The target was a DUF4376 domain-containing protein from an unclassified Methylobacterium, and the sequence used may represent a single domain of it. The site addressed by the binder, a nanobody, comprised a strand–loop–strand segment near the N-terminus and adjoining helical surfaces.

Target sequence: MAYAYEAHLAAEAGGTTWDGWAVAVNERALTRTLSEVTATLLDARKDSDPWTFADGVDRPLTNDRLKVLSLQIRRHIGVCLAVYNQVAAGIGAGAITTAEVDGAFADVDAIVLKAAS

Starting nanobody: QVQLQESGGGLVQPGGSLRLSCTASESISIIDAVGWYRQISGKERELVARIGHIDGYIDYSDSVKGRFTITRDNTKNTVYLQMNSLKRGDTAVYYCNANRGRRGKVKEIWGQGTQVTVSS

Here is the predicted structure of the unmutated complex.
Amino acid sequence: MAYAYEAHLAAEAGGTTWDGWAVAVNERALTRTLSEVTATLLDARKDSDPWTFADGVDRPLTNDRLKVLSLQIRRHIGVCLAVYNQVAAGIGAGAITTAEVDGAFADVDAIVLKAAS
Amino acid sequence: QVQLQESGGGLVQPGGSLRLSCTASESISIIDAVGWYRQISGKERELVARIGHIDGYIDYSDSVKGRFTITRDNTKNTVYLQMNSLKRGDTAVYYCNANRGRRGKVKEIWGQGTQVTVSS
């Protein structure tokens, strides 16, 4: 249980990627994402406005692409939780090793990318 | 590890056309973005064209806009660069590039390159 829970936290906090750019998934990033999506809905954000990716680089990000990015962040969080729930159920049944836990969380990025297509 | 294989380079006259192909050894469904960079002799590699997997967004360098077109065929794991109205300044080694995301980090994967020479 503790091993799987920590693997879940590490996978979630490690962030995701979108279009070949590193995307942070932490409380600050989630707050910023919410603020910028809200600004988009209020017609206050411009397509030329930048977004700071996890590599520290500001890049222009259109309002439509910001919406796509916000869905990627949500998807990453949801997939990490789904993997954790499956692993936790397997541990309860006594069926999963730590290597299998690591393997399950290694699949997160592929699952996220497939779901986005 | 994903491997990229370029083809379609060669010698062409100014004003001519070439089509480059880049085939991935694994499904491009696991790749965030694929594109083309070029290295003009004596210069650093520069972006030519890049297409993102999720929303299909295409980024062209200003020097090729209107002349080059990037397309993707997911069923063949192949990305194409159609190069029209070629100029002598387009002479370079063209490299296929893929960005694979894993655990919040991006790994770049490069092909070996294919030479394009625009000369009369």
């Amino acid at each position: 249980m503790a091993y799987a829970y920590e693997a879940h936290l590490a996978a979630e906090a490690g962030g995701t990627t979108w279009d070949g750019w590193a995307v942070a998934v932490n409380e600050r990033a989630l707050t910023r994402t919410l603020s910028e999506v809200t600004a988009t809905l209020l017609d206050a954000r411009k397509d030329s406005d930048p977004w700071t990716f996890a590599d520290g680089v500001d890049r222009p990000l259109t309002n439509d692409r910001l919406k796509v990015l916000s869905l990627q962040i949500r998807r990453h969080i949801g997939v990490c939780l789904a993997v954790y729930n499956q692993v936790a159920a397997g541990i309860g049944a006594g069926a999963i090793t730590t290597a299998e836990v690591d393997g399950a969380f290694a699949d997160v990025d592929a699952i996220v990318l497939k779901a986005a297509s | 590890q994903v491997q990229l294989q370029e083809s379609g380079g060669g010698l062409v006259q100014p004003g001519g056309s070439l089509r480059l192909s880049c085939t991935a050894s694994e499904s491009i469904s696991i790749i965030d973005a694929v594109g083309w960079y070029r290295q003009i002799s004596g210069k650093e590699r520069e972006l030519v064209a890049r297409i993102g997997h999720i929303d299909g967004y295409i980024d062209y360098s200003d020097s090729v806009k209107g002349r080059f077109t990037i397309t993707r065929d997911n069923t063949k794991n192949t990305v194409y660069l159609q190069m029209n109205s070629l100029k002598r300044g387009d002479t370079a080694v063209y490299y296929c590039n893929a960005n694979r995301g894993r655990r919040g980090k991006v790994k770049e994967i490069w092909g070996q390159g294919t030479q394009v020479t625009v000369s009369s």

All structures and binding effects described here were computed, and none was measured. Residues were numbered sequentially along each chain, without an antibody numbering scheme. Each variant carried mutations in the nanobody and was compared with the parent, the best design up to that point.

## Positions 101 and 103

The CDR3 pair p.Gly101His+p.Arg103His was computed to be strongly unfavorable. In the parent, Gly101 grazed target Thr17 and Asp109, and the Arg103 backbone hydrogen-bonded to Asp109. The variant could not be placed reliably, and neither mutation could be blamed alone.

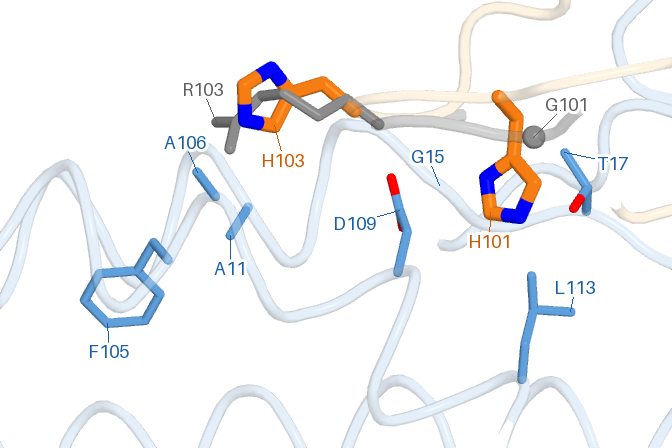
Positions of p.Gly101His+p.Arg103His near target Thr17 and Asp109, with old side chains gray, new ones orange and target residues blue. Throughout, dashed lines are the polar contacts of just the one model drawn; the description keeps to bonds found in a majority of the models.

## Position 105

In CDR3, p.Lys105Arg was predicted to be neutral and was not retained. Both cationic side chains only brushed target Thr17, suggesting a peripheral position.

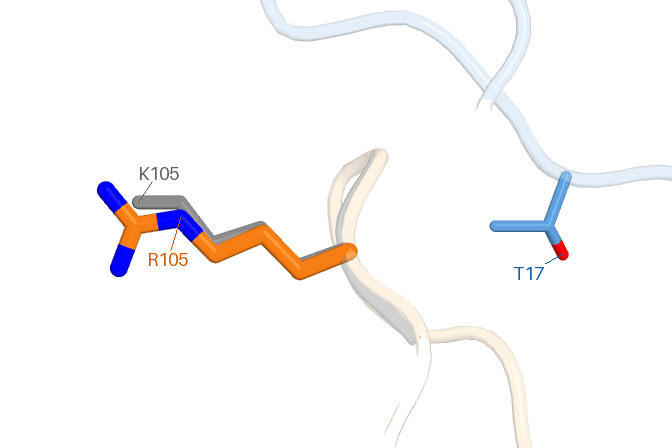
The p.Lys105Arg mutation beside target Thr17.

## Position 57

With p.Tyr57Glu, the modelled interface deteriorated sharply. The CDR2 tyrosine had rested against target Arg65. Glutamate could in principle pair with that arginine, but no dependable pose emerged, perhaps because the ring's broad surface mattered more than opposite charge.

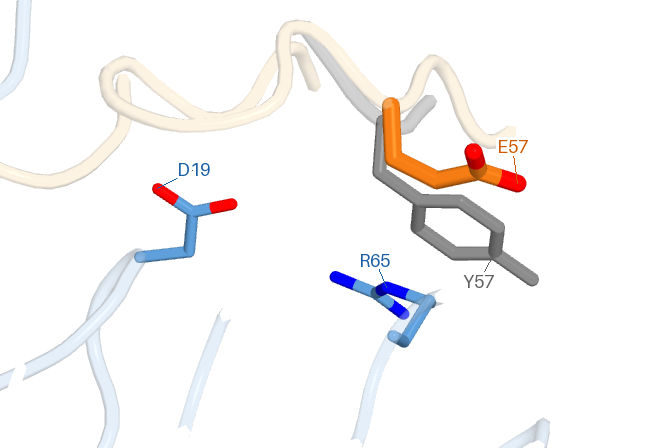
The p.Tyr57Glu mutation with target Asp19 and Arg65.

## Positions 102 and 104

The variant p.Arg102Lys+p.Gly104Ala ranked lower. In CDR3, Lys102 remained marginal, whereas Ala104 met target Gly15 and formed a backbone hydrogen bond with target Gly14. Despite further gains in CDR2, binder Asp32 lost its bonds to the backbone of target Trp18 and Gly20, and binder Val106 left target Thr17. These losses may have outweighed the gains.

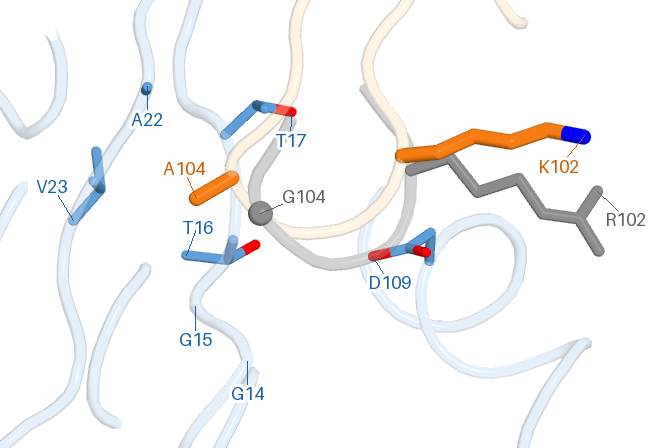
The p.Arg102Lys+p.Gly104Ala pair with target Gly14, Gly15, Thr17 and Asp109.

## Position 99

The CDR3 mutation p.Asn99Lys was predicted to be beneficial, and this variant became the parent. Both residues lay against target Gly20, so the contacts did not explain the gain. A positive charge may have suited the neighborhood of target Asp19, although Lys99 formed no salt bridge.

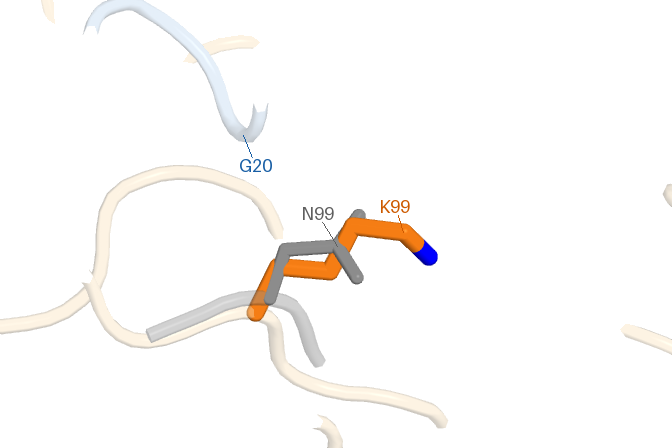
The p.Asn99Lys mutation beside target Gly20.

## Positions 101 and 103

The combination p.Gly101Glu+p.Arg103Lys ranked far lower. No reliable pose was found, although position 103 stayed cationic. Replacing Gly101 with glutamate may have crowded the loop or repelled target Asp109, but its effect was not isolated.

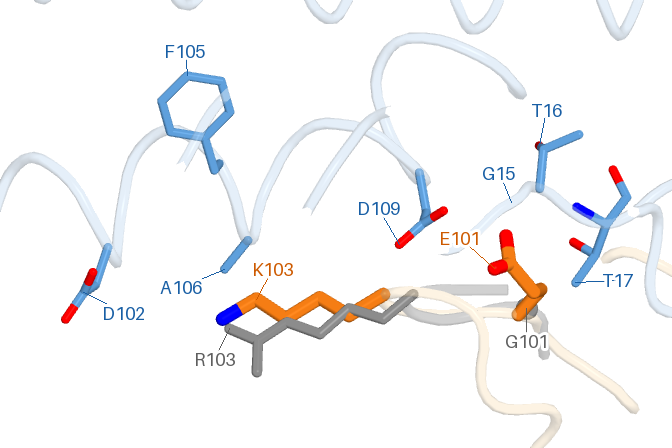
The p.Gly101Glu+p.Arg103Lys variant overlaid on the parent's pose, near target Thr17 and Asp109.

## Position 32

In CDR1, p.Asp32Glu was expected to hurt binding. Aspartate hydrogen-bonded to target Thr17 and to the backbone of target Trp18 and Gly20. Glutamate kept these bonds and reached target Leu113, but no longer nestled against Gly20. Its extra methylene plausibly fitted the turn less well.

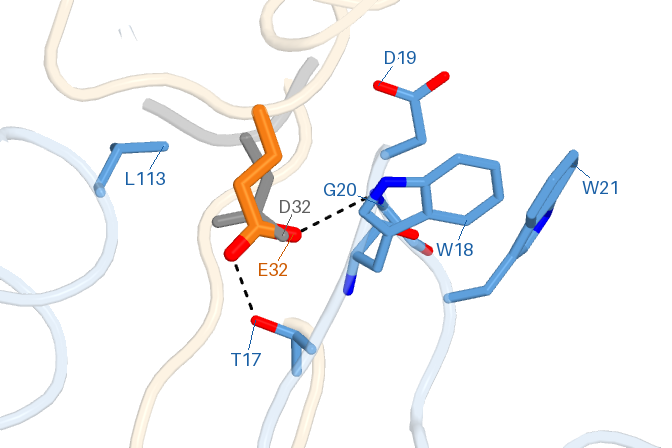
The p.Asp32Glu mutation with target Thr17 through Trp21 and Leu113.

## Positions 54 and 58

The modelled interface improved with p.Ile54Val+p.Ile58Thr, and both CDR2 mutations were carried forward. Ile54 had contacted target Leu113 and Ala116; the smaller valine kept Ala116 and exchanged Leu113 for target Trp18 and Val68. Binder Asp32 also settled against target Thr17 and Trp18. Position 58 made no lasting contact in either form, so a closer hydrophobic fit at 54 was the likelier, though unproven, cause.

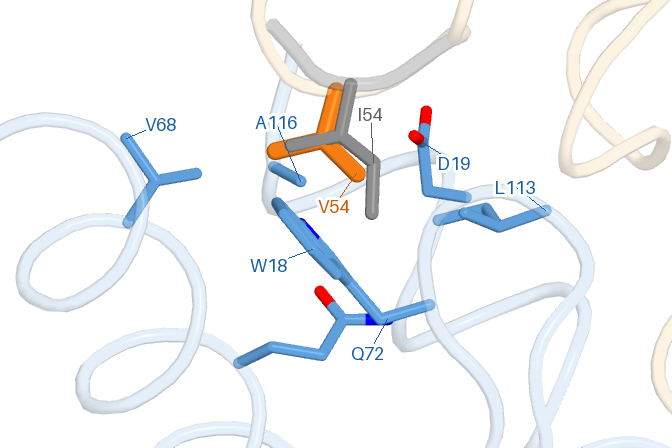
The p.Ile54Val mutation among target Trp18, Val68, Leu113 and Ala116.

## Positions 32 and 108

The pair p.Asp32Glu+p.Glu108Asp was computed to be unfavorable. Glu32 retained the hydrogen bonds but lost close packing with target Trp18 and Gly20, while binder Val54 and Asp55 parted from target Val68. CDR3 position 108 stayed out of steady contact, pointing to the longer acid at 32.

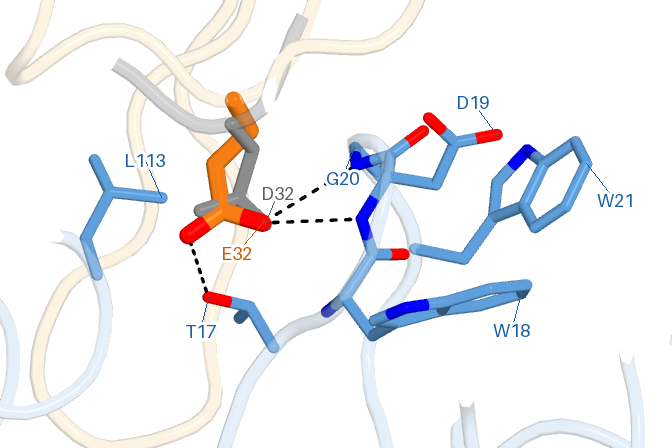
The p.Asp32Glu mutation with target Thr17, Trp18, Asp19 and Gly20.

## Positions 55 and 101

The variant p.Asp55Gln+p.Gly101Asn was predicted to be strongly deleterious, and its placement was uncertain. In CDR2, Asp55 had formed a salt bridge with target Arg65 and touched target Val68, while lying near the similarly charged target Asp19. Neutral glutamine would remove both the repulsion and the bridge, but the loss of Gly101 confounded interpretation.

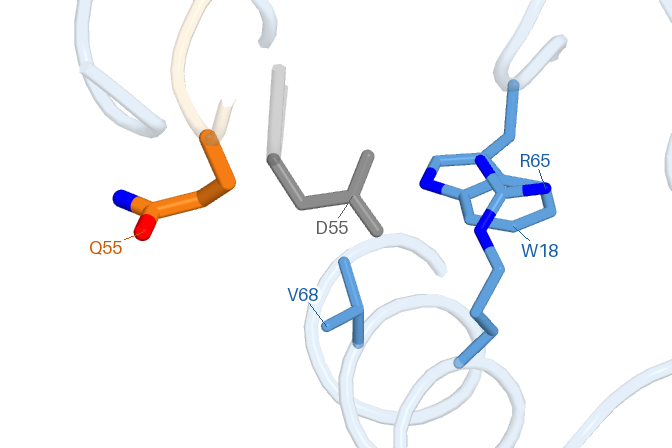
The p.Asp55Gln mutation near target Trp18, Arg65 and Val68, with the variant overlaid on the parent's pose.

## Positions 29 and 32

In CDR1, p.Ser29Thr+p.Asp32Glu ranked lower. Threonine, like serine, only skimmed target Leu113. Glu32 lost the backbone bond to target Trp18, and binder Val54 lost target Val68, again suggesting that glutamate unsettled the neighboring contacts.

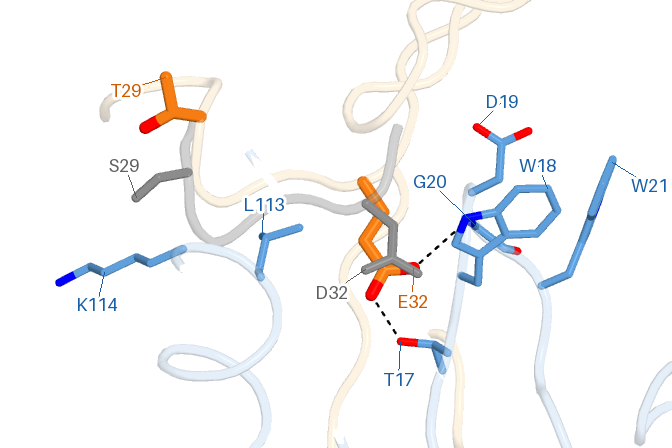
The p.Ser29Thr+p.Asp32Glu pair with target Thr17, Trp18, Gly20, Leu113 and Lys114.

## Position 28

The CDR1 mutation p.Ile28Leu left the ranking essentially unchanged, and the parent was kept. Neither isomer engaged the target consistently.

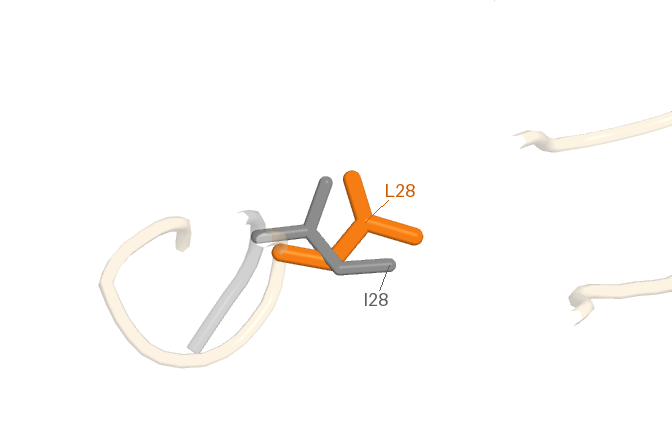
The p.Ile28Leu mutation, with no target residue close enough to be drawn.

## Position 32

With p.Asp32Gly, the modelled interface deteriorated severely. All the aspartate's contacts with target Thr17 through Gly20 vanished, leaving only a faint touch on target Leu113. This single mutation implied that the side chain anchored the nanobody to the turn.

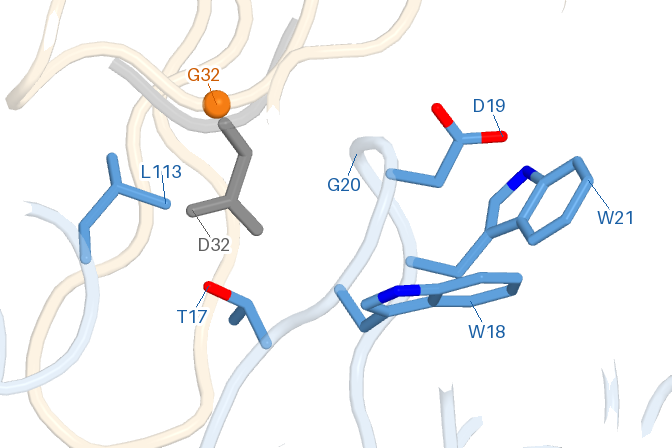
The p.Asp32Gly mutation with target Thr17 through Trp21 and Leu113.

## Positions 32 and 55

The combination p.Asp32Glu+p.Asp55Tyr was expected to hurt. Glu32 lacked the backbone bond to target Trp18. Tyr55 gave up the salt bridge to target Arg65 and lay against target Trp18 and Val68, both of which binder Val54 lost. Binder Asp59 took over the pairing with Arg65, but the rearrangement apparently did not compensate.

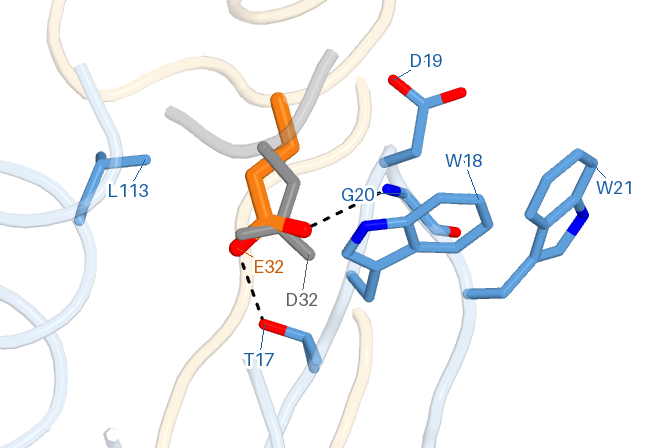
The p.Asp32Glu mutation beside target Thr17, Trp18 and Gly20.

## Positions 32 and 57

The pair p.Asp32Asn+p.Tyr57Leu was computed to be highly unfavorable and yielded no trustworthy pose. It removed both the charge at the target's Thr17–Gly20 turn and the ring against target Arg65. Either loss could have been responsible.

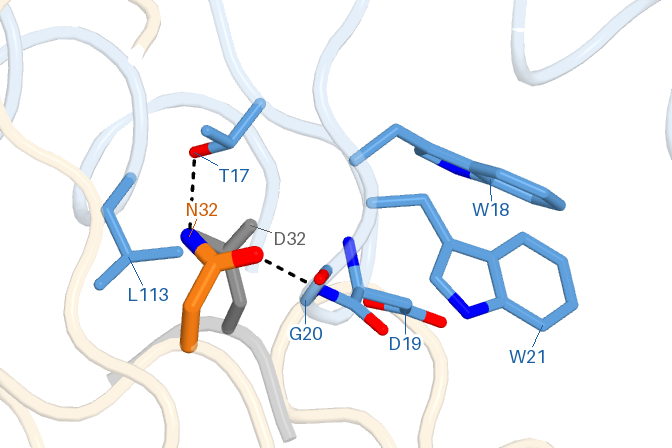
The p.Asp32Asn mutation with target Thr17, Trp18, Asp19 and Gly20.

## Position 55

Alone, p.Asp55Tyr ranked far lower. Tyrosine contacted target Trp18 and Val68 and hydrogen-bonded to target Arg75, but the Arg65 salt bridge disappeared and binder Asp32 lost its backbone bond to Trp18. The bulky ring thus seemed to gain contacts at the expense of better ones. The milder penalty alongside p.Asp32Glu might have reflected the substitute bridge from binder Asp59.

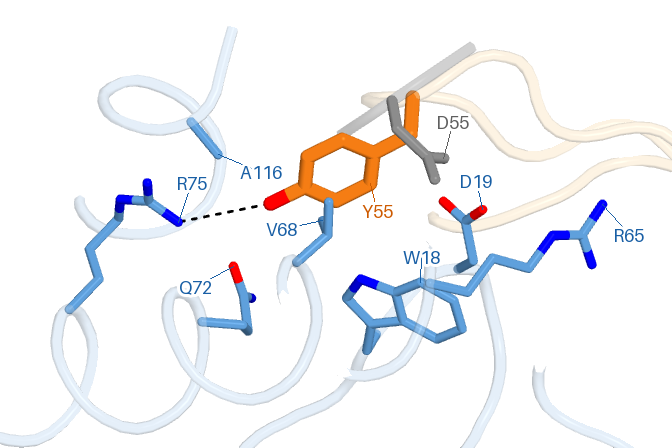
The p.Asp55Tyr mutation among target Trp18, Arg65, Val68 and Arg75.

## Positions 29 and 104

The variant p.Ser29Val+p.Gly104Leu was predicted to be markedly deleterious. Val29 remained peripheral, while Leu104 pressed against target Gly15 and Ala22. Binder Ile30 gained target Lys114, but binder Asp32 and Val106 lost packing with target Thr17. As with alanine, a side chain at 104 may have nudged the nanobody off this strand, although neither replacement was tested alone.

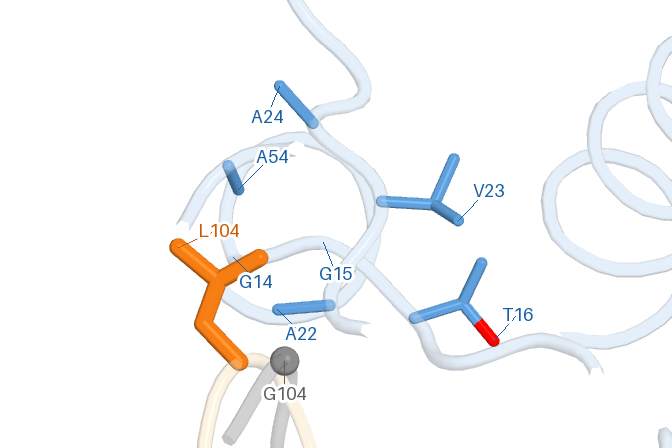
The p.Gly104Leu mutation near target Gly14, Gly15, Thr16 and Ala22.

## Positions 53 and 102

The pair p.His53Ser+p.Arg102Tyr was predicted to be neutral and was not adopted. In CDR2, serine reduced the histidine's contact with target Leu113 to a graze, and Tyr102 only skirted target Ala106 and Asp109. Both positions appeared tolerant, unless opposing effects cancelled.

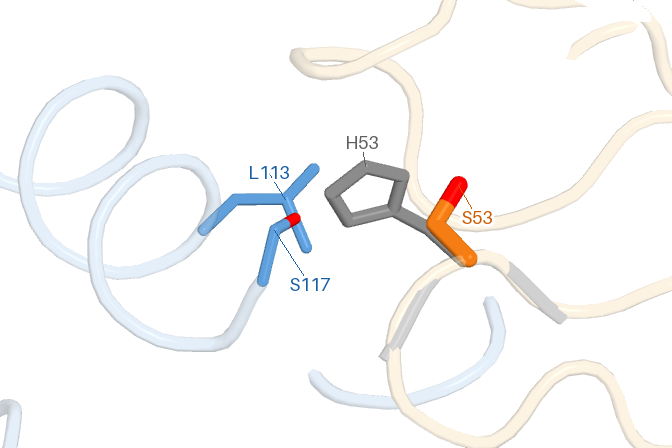
The p.His53Ser mutation with target Leu113 and Ser117.

## The resulting design and its site

The best design carried p.Ile54Val+p.Ile58Thr+p.Asn99Lys. It ranked far higher than the starting nanobody, and its interface was predicted with moderate confidence.

Final nanobody: QVQLQESGGGLVQPGGSLRLSCTASESISIIDAVGWYRQISGKERELVARIGHVDGYTDYSDSVKGRFTITRDNTKNTVYLQMNSLKRGDTAVYYCNAKRGRRGKVKEIWGQGTQVTVSS

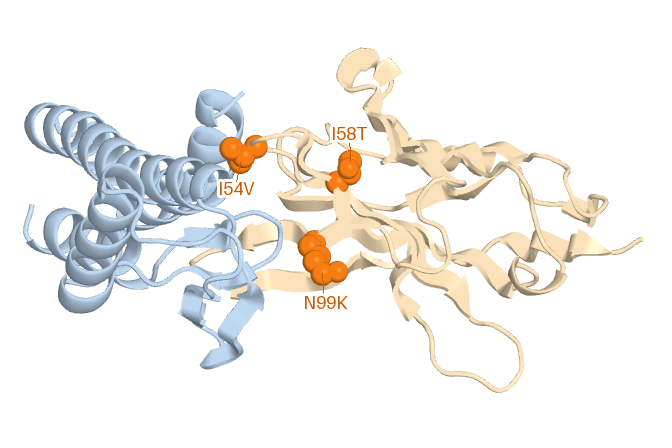
The final complex, with the target pale blue, the nanobody pale orange and side chains differing from the start shown as orange spheres.

The predictions favored a short acid at binder position 32, hydrogen-bonded to the target's Thr17–Gly20 turn. Around that turn, they favored Lys99 against target Gly20 and retained binder Arg50, paired with target Asp19, and binder Val106, against target Thr17, Gly20 and Trp21, although the latter two positions were never varied. In CDR2, they favored a small hydrophobic residue at 54 (tested only together with Thr58) for target Trp18, Val68 and Ala116, with an acid at 55 and an aromatic ring at 57 for target Arg65.

They argued against lengthening or removing the Asp32 side chain, placing tyrosine at 55 or placing glutamate at 57. On evidence from paired mutations only, they also favored keeping Gly101, Gly104 and Arg103, whose backbone bonded to target Asp109. Conservative changes at 28 and 105 made little difference, and added contacts brought no predicted benefit when the grip of Asp32 on the turn loosened.